Substitutions in a nanobody against YybR

The target was the putative HTH-type transcriptional regulator YybR from Actinomycetes.

Target sequence: MLVLAALTESDYRFNALRRRVDGVSERMLAQTLQTLERDGLIVRTVLETIPPKVEYSLTPLGREVGSRLTDLIELIEGSMPAVLEARAEHDAR

Starting nanobody, numbered sequentially: QVQLQESGGGLVQAGGSLRLSCAASRSISLTILTNWYRQPPGMQRELVATIWIDDVISYADSVKGRFTISRDRARNTVYLQMNSLKPEDTGVYYCNALFLNLETLILAFYWGQGTQVTVSS

Predicted complex (target, then binder):
Amino acid sequence: MLVLAALTESDYRFNALRRRVDGVSERMLAQTLQTLERDGLIVRTVLETIPPKVEYSLTPLGREVGSRLTDLIELIEGSMPAVLEARAEHDAR
Amino acid sequence: QVQLQESGGGLVQAGGSLRLSCAASRSISLTILTNWYRQPPGMQRELVATIWIDDVISYADSVKGRFTISRDRARNTVYLQMNSLKPEDTGVYYCNALFLNLETLILAFYWGQGTQVTVSS
Repeated sequence: MLVLAALTESDYRFNALRRRVDGVSERMLAQTLQTLERDGLIVRTVLETIPPKVEYSLTPLGREVGSRLTDLIELIEGSMPAVLEARAEHDAR
Repeated sequence: QVQLQESGGGLVQAGGSLRLSCAASRSISLTILTNWYRQPPGMQRELVATIWIDDVISYADSVKGRFTISRDRARNTVYLQMNSLKPEDTGVYYCNALFLNLETLILAFYWGQGTQVTVSS
């Protein structure tokens, strides 16, 4: 989920992506990437074989999905002050 | 567990019209995009139309001007209005949607079972 948003910023190798997506385990990230690759949202590219270098990048569809997810995240974050204000008003009743 | 159900297919004369529906079961999910695909006899499935969560729409060249995709958010349903139908529009029509589950944050595609459209000459 947040993996696609990170990939809109740049291509990532696995460990760099794990550091960028805070709170995801290695196992969960690997499974997420496999599902996204199978669904045609990302591409796994082998850059070198010795030592192995692998990058993950968005497909065109993945970029369109990632763009919308990023917009949703920004909307939610921009609305947090209003949400906190409404809660404070409700609780003051 | 989102489920998609197509309806509205049938037999129609060339030049006629049909409206397909794709109803999604209720769930705590956002629909990121919905596609209509078709599979002509003996051929591979091909994309026909797409509608995105922000109402951006696209069509295959072969159906532009004849087909219209639309959505009723209250009924959780996506439609495909098919006008000026031709025999080459014959096939099984499938809806396919990408959902974000708001509880689990799982992003996954789901397929309907398909509805037959037959256009006679």

All structures here were predicted, and the binding outcomes were computed from them rather than measured.

The first design, I32K/W52Y/I53Q, ranked far worse than the starting nanobody, which remained the baseline. W52 in CDR2 had lain against the target's helical residues L61, E64, V65 and R68, while I32 in CDR1 had grazed target V65, L69 and L72, and I53 had brushed target R68. The variant could not be placed reliably. A smaller ring and two polar side chains plausibly suited this largely hydrophobic surface poorly, but their effects could not be separated.

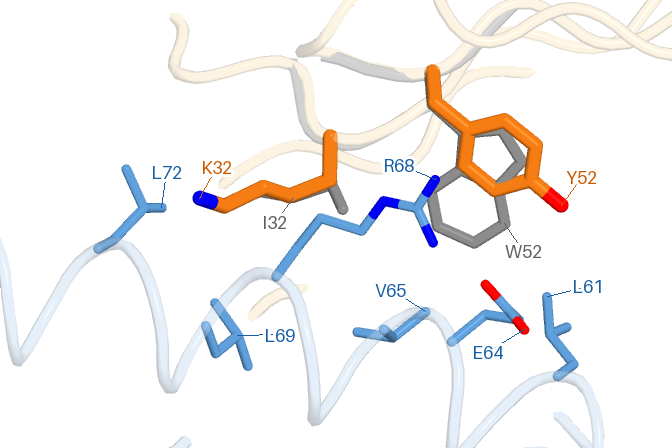
W52Y and I32K are overlaid on the earlier pose near target L61, V65, R68 and L69, with old side chains gray, new ones orange and target residues blue. Here and below, any dashes link polar atoms that lie close in one sampled model; the text follows the consensus of the predictions, so the two can differ.

L30I in CDR1 scored above the start and became the baseline. The leucine had only just reached target L72, whereas the isoleucine packed against it, suggesting that branching nearer the backbone fitted better. Elsewhere, binder I53 settled against target R68, although binder F109 lost its contact with target L61.

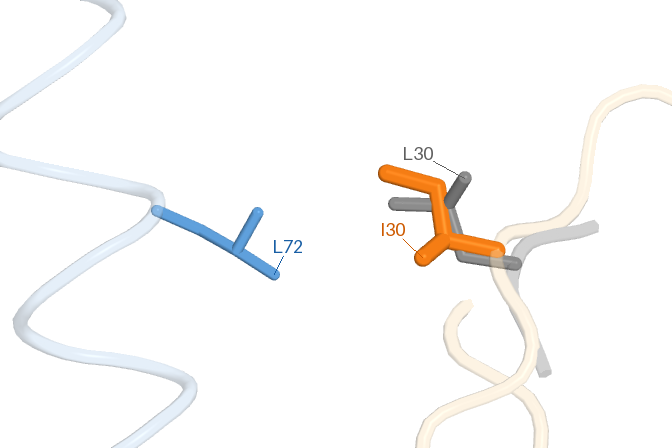
L30I is shown beside target L72.

With L100I in CDR3, predicted binding was about the same, and the leucine stayed. The side chain's packing moved from target M1 to L69, apparently an even trade between two hydrophobic partners.

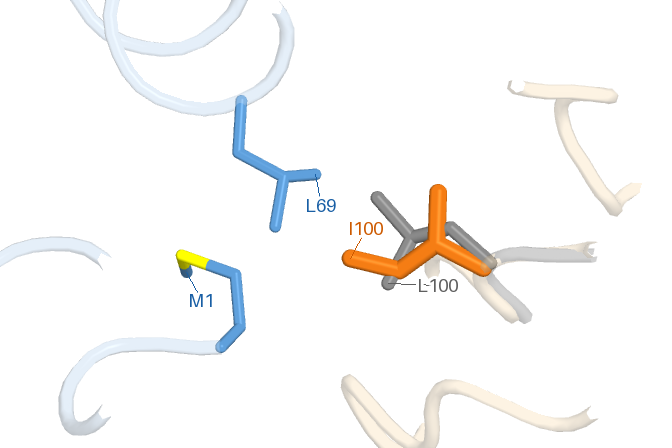
L100I is shown with target M1 and L69.

L105I, also in CDR3, was predicted to bind more weakly and was dropped. The leucine had skimmed target M1, and the isoleucine rested more fully on target L2, so the contacts did not explain the decline.

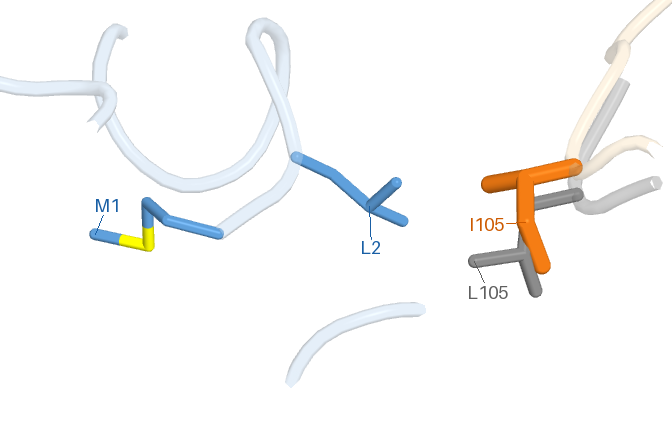
L105I appears beside target M1 and L2.

T31L ranked about level with the baseline and was not kept. Neither side chain at this CDR1 position made a consistent contact, so the extra hydrophobic surface presumably had nothing on the target to cover.

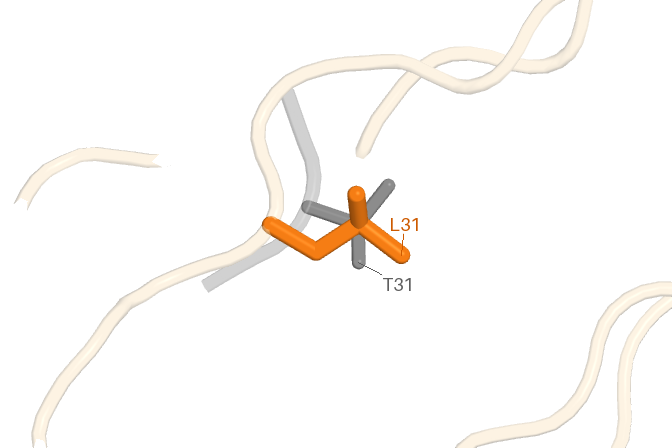
T31L is shown with no target residue close enough to draw.

F109K was expected to be a far weaker binder. The CDR3 phenylalanine had leaned on target D39, and the lysine variant had no dependable binding orientation. Lysine can pair with aspartate, but that possibility apparently did not make up for losing a broad, nonpolar ring.

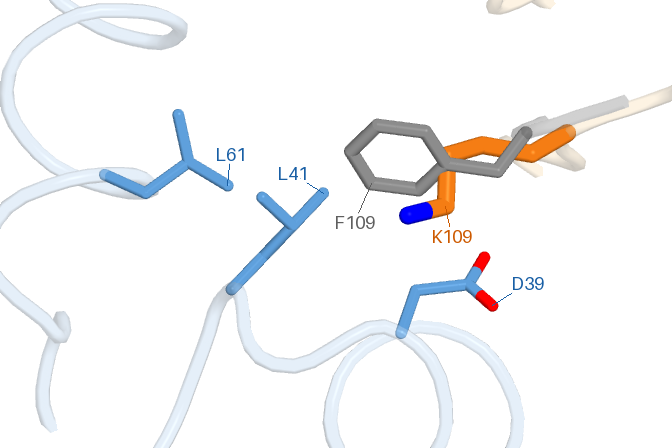
F109K is shown near target D39, L41 and L61.

F99V left the ranking essentially unchanged, and the baseline still carried only L30I. Neither residue at this CDR3 position engaged the target steadily, which was probably why the ring was dispensable.

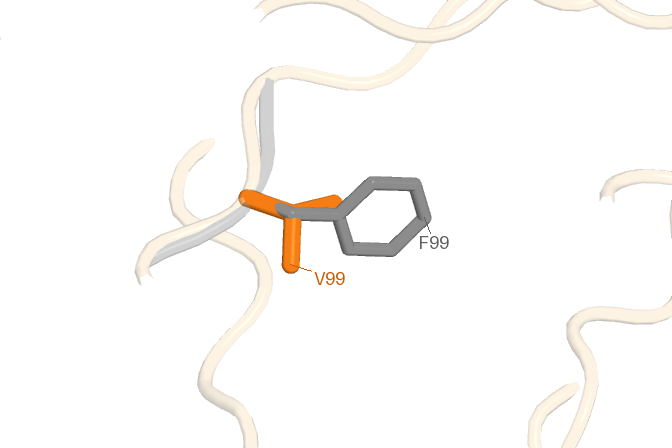
F99V appears with no target residue within drawing range.

I28S/F99I/A108Q was predicted to bind more tightly, and all three substitutions joined L30I in the baseline. Positions 28 in CDR1 and 99 in CDR3 had no persistent target contact before or after, while Q108 lightly touched target T35 and D39, which the alanine had not steadily reached. The clearer gains came elsewhere in CDR3: L98 now packed against target L41, and F109 regained target L61 and formed a backbone hydrogen bond to target D39. The loop may have seated better, though no single substitution could be credited.

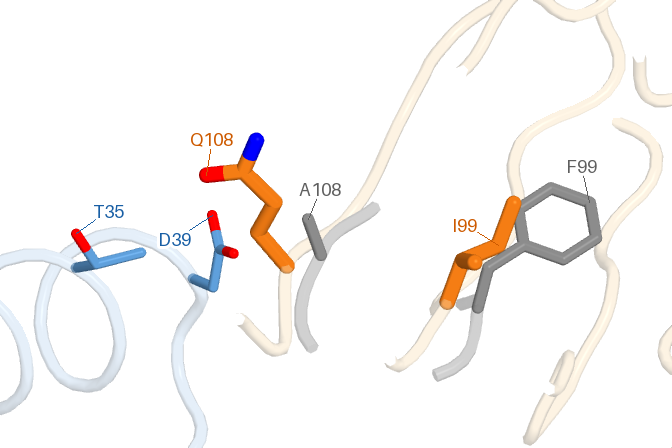
A108Q and F99I are shown with target T35 and D39.

L33W scored far below the new baseline. The CDR1 leucine had made a glancing contact with target V65, and the tryptophan packed against target L61. Meanwhile, binder L98 lost target L41, and binder F109 lost both its packing on target L61 and its hydrogen bond to target D39. The bulky indole probably crowded CDR3, gaining its own contact at the expense of others.

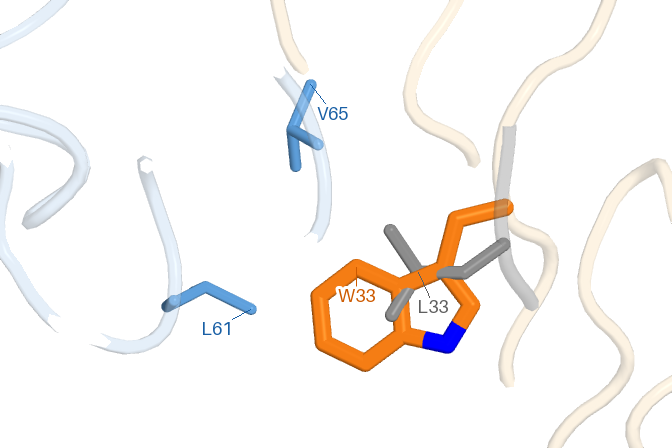
L33W is shown beside target L61 and V65.

I30V/W52F/L107A ranked much worse and gave no convincing complex. I30 had packed against target L72, W52 had covered the helix from target L61 to R68, and L107 in CDR3 had loosely touched target L4, T35, L36, V65 and L69. Every replacement was nonpolar but smaller, so the combination may have left gaps in the interface.

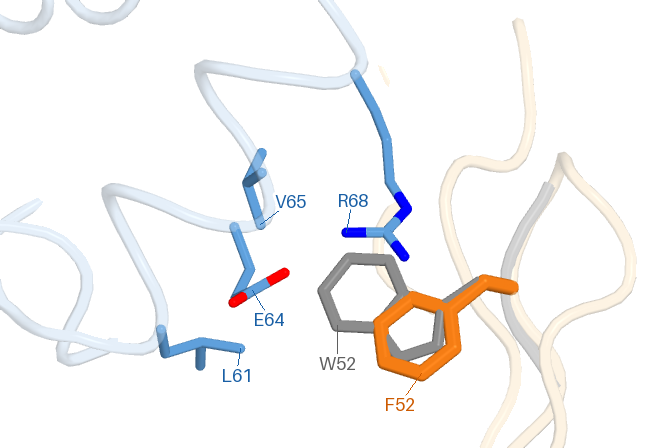
W52F is overlaid on the earlier pose with target L61, E64, V65 and R68.

For I53V/D54N/L107N, much weaker binding was predicted. In CDR2, I53 and D54 had both lain against target R68, with D54 also forming a salt bridge to it. No trustworthy arrangement emerged for the variant. Neutralizing the aspartate, shortening the isoleucine and putting a polar amide near the target's leucines could each have contributed.

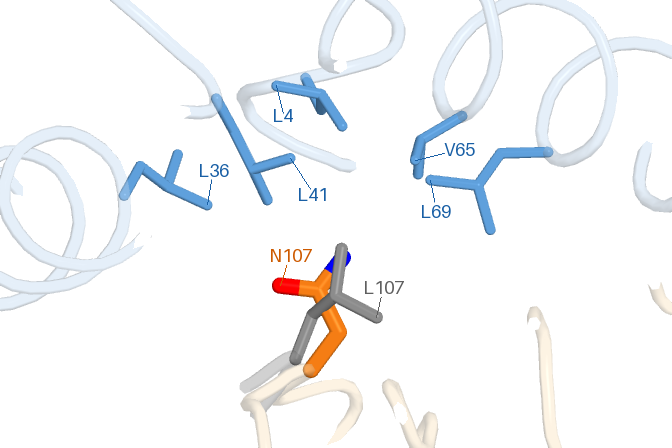
L107N is overlaid on the earlier pose among target L4, L36, L41, V65 and L69.

F109H was predicted to bind far worse. The phenylalanine had packed against target D39 and L61, while the histidine variant's placement was uncertain. The hydrogen bond to target D39 used the backbone, which histidine could also offer. Together with the lysine result, this suggested that a nonpolar side chain helped hold this part of CDR3 in place.

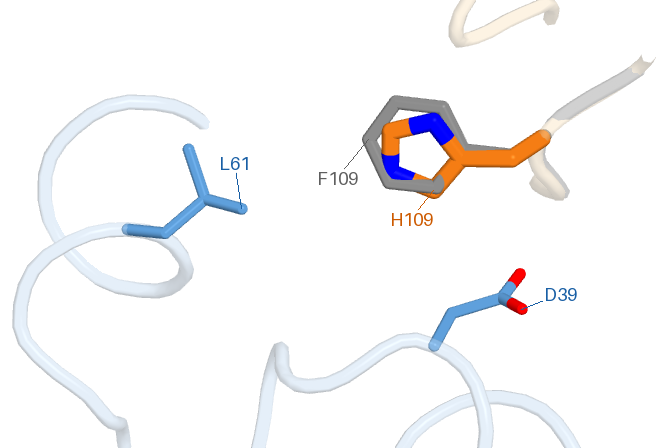
F109H is superimposed on the earlier pose beside target D39 and L61.

I30F/D54E/Q108H scored far below the baseline, and its contacts could not be assigned with confidence. Glutamate kept the charge that had paired with target R68 but lengthened its reach. Phenylalanine added bulk where isoleucine had met target L72, and histidine replaced the glutamine near target T35 and D39. Poorer fit was plausible at any of these positions.

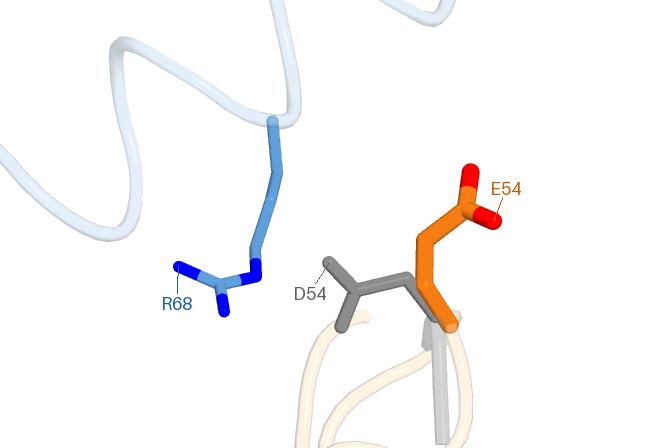
D54E is overlaid on the earlier pose next to target R68.

The L100R design was expected to be a much weaker binder. The leucine had only brushed target L2 and L69, yet with arginine the nanobody found no reliable position. Since isoleucine had been tolerated on an earlier baseline, the likely problem was a long, charged side chain in hydrophobic surroundings.

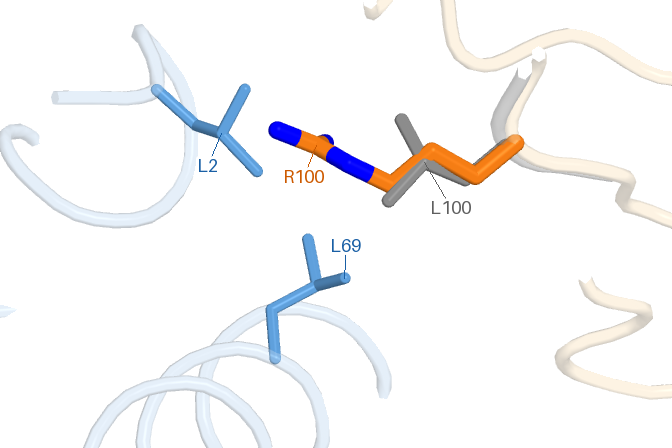
L100R is superimposed on the earlier pose near target L2 and L69.

D54Y ranked far worse. The aspartate had both packed against target R68 and paired with its charge, whereas the tyrosine variant yielded no well-defined complex. Losing the salt bridge was a likely cause, although the bulk of the ring could also have mattered.

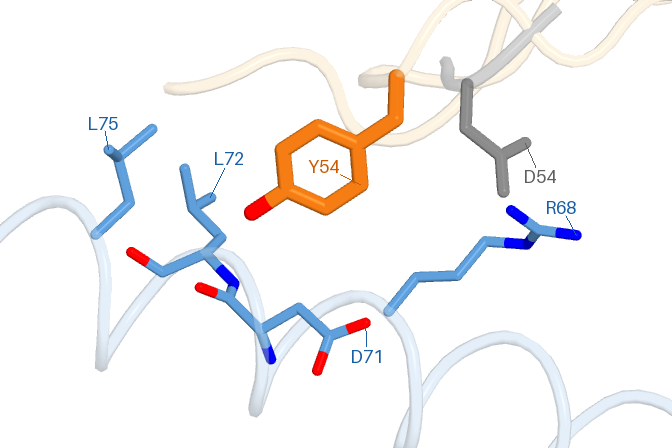
D54Y is shown with target R68, D71, L72 and L75.

L33P/W52Y/F109I was predicted to bind much more weakly, and its binding mode was unresolved. It changed both aromatic residues that had rested on target L61 and put proline where leucine had grazed target V65. Lost ring surface or a distorted backbone could have been responsible.

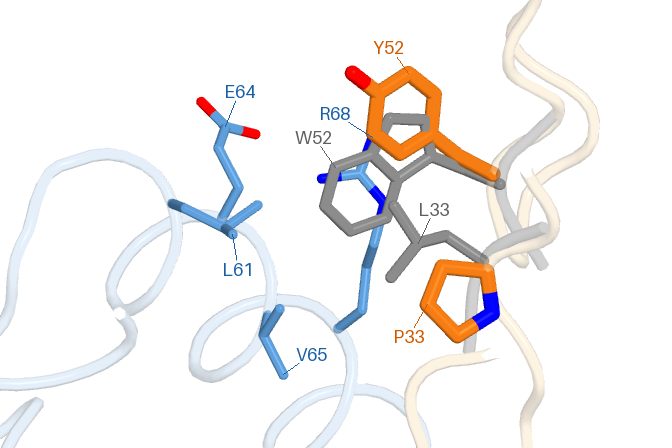
W52Y and L33P are overlaid on the earlier pose with target L61, E64, V65 and R68.

I53W scored far below the baseline. The isoleucine had sat against target R68, beside the salt bridge, and the variant could not be confidently positioned. Tryptophan was perhaps too large for that spot.

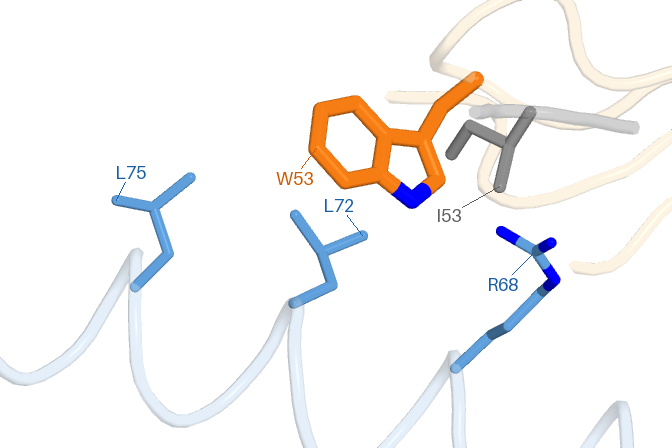
I53W is shown near target R68, L72 and L75.

The best design overall was I28S/L30I/F99I/A108Q. It ranked far better than the start, and its interface was predicted with moderate confidence.

Final sequence: QVQLQESGGGLVQAGGSLRLSCAASRSSSITILTNWYRQPPGMQRELVATIWIDDVISYADSVKGRFTISRDRARNTVYLQMNSLKPEDTGVYYCNALILNLETLILQFYWGQGTQVTVSS

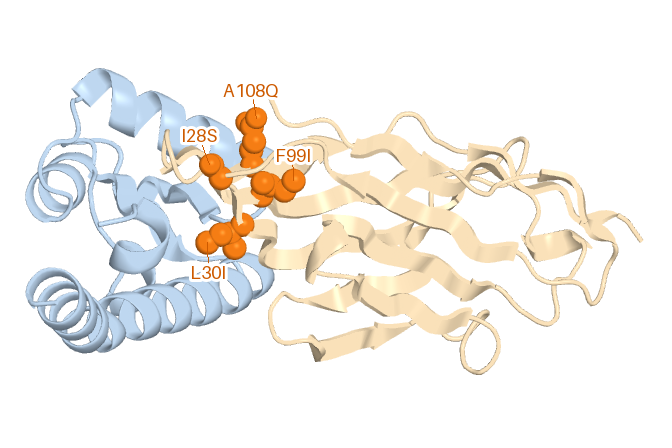
The final complex is shown with the target pale blue, the binder pale orange and the side chains that differ from the start as orange spheres.

The predictions favored a binder that covered the target's helical face from L61 to L72 with closely fitted hydrophobic side chains. Binder W52 supplied a broad ring over target L61, E64, V65 and R68, although it was only ever replaced alongside other residues. Binder I30 met target L72, where isoleucine did better than leucine, and binder I32 met target V65 and L69. Target R68 was best served by isoleucine at binder position 53 and a small acidic partner, aspartate, at 54.

In CDR3, the favored arrangement had L98 on target L41 and V65, L105 on target L2, and phenylalanine at 109 against target D39 and L61, with its backbone hydrogen bonded to that aspartate. Substitutions with little or no direct contact also helped as a group, apparently by supporting this arrangement. The predictions argued against bulky aromatics at binder positions 33, 53 and 54, arginine at 100, isoleucine at 105, lysine or histidine at 109, and shrinking several hydrophobic interface residues at once.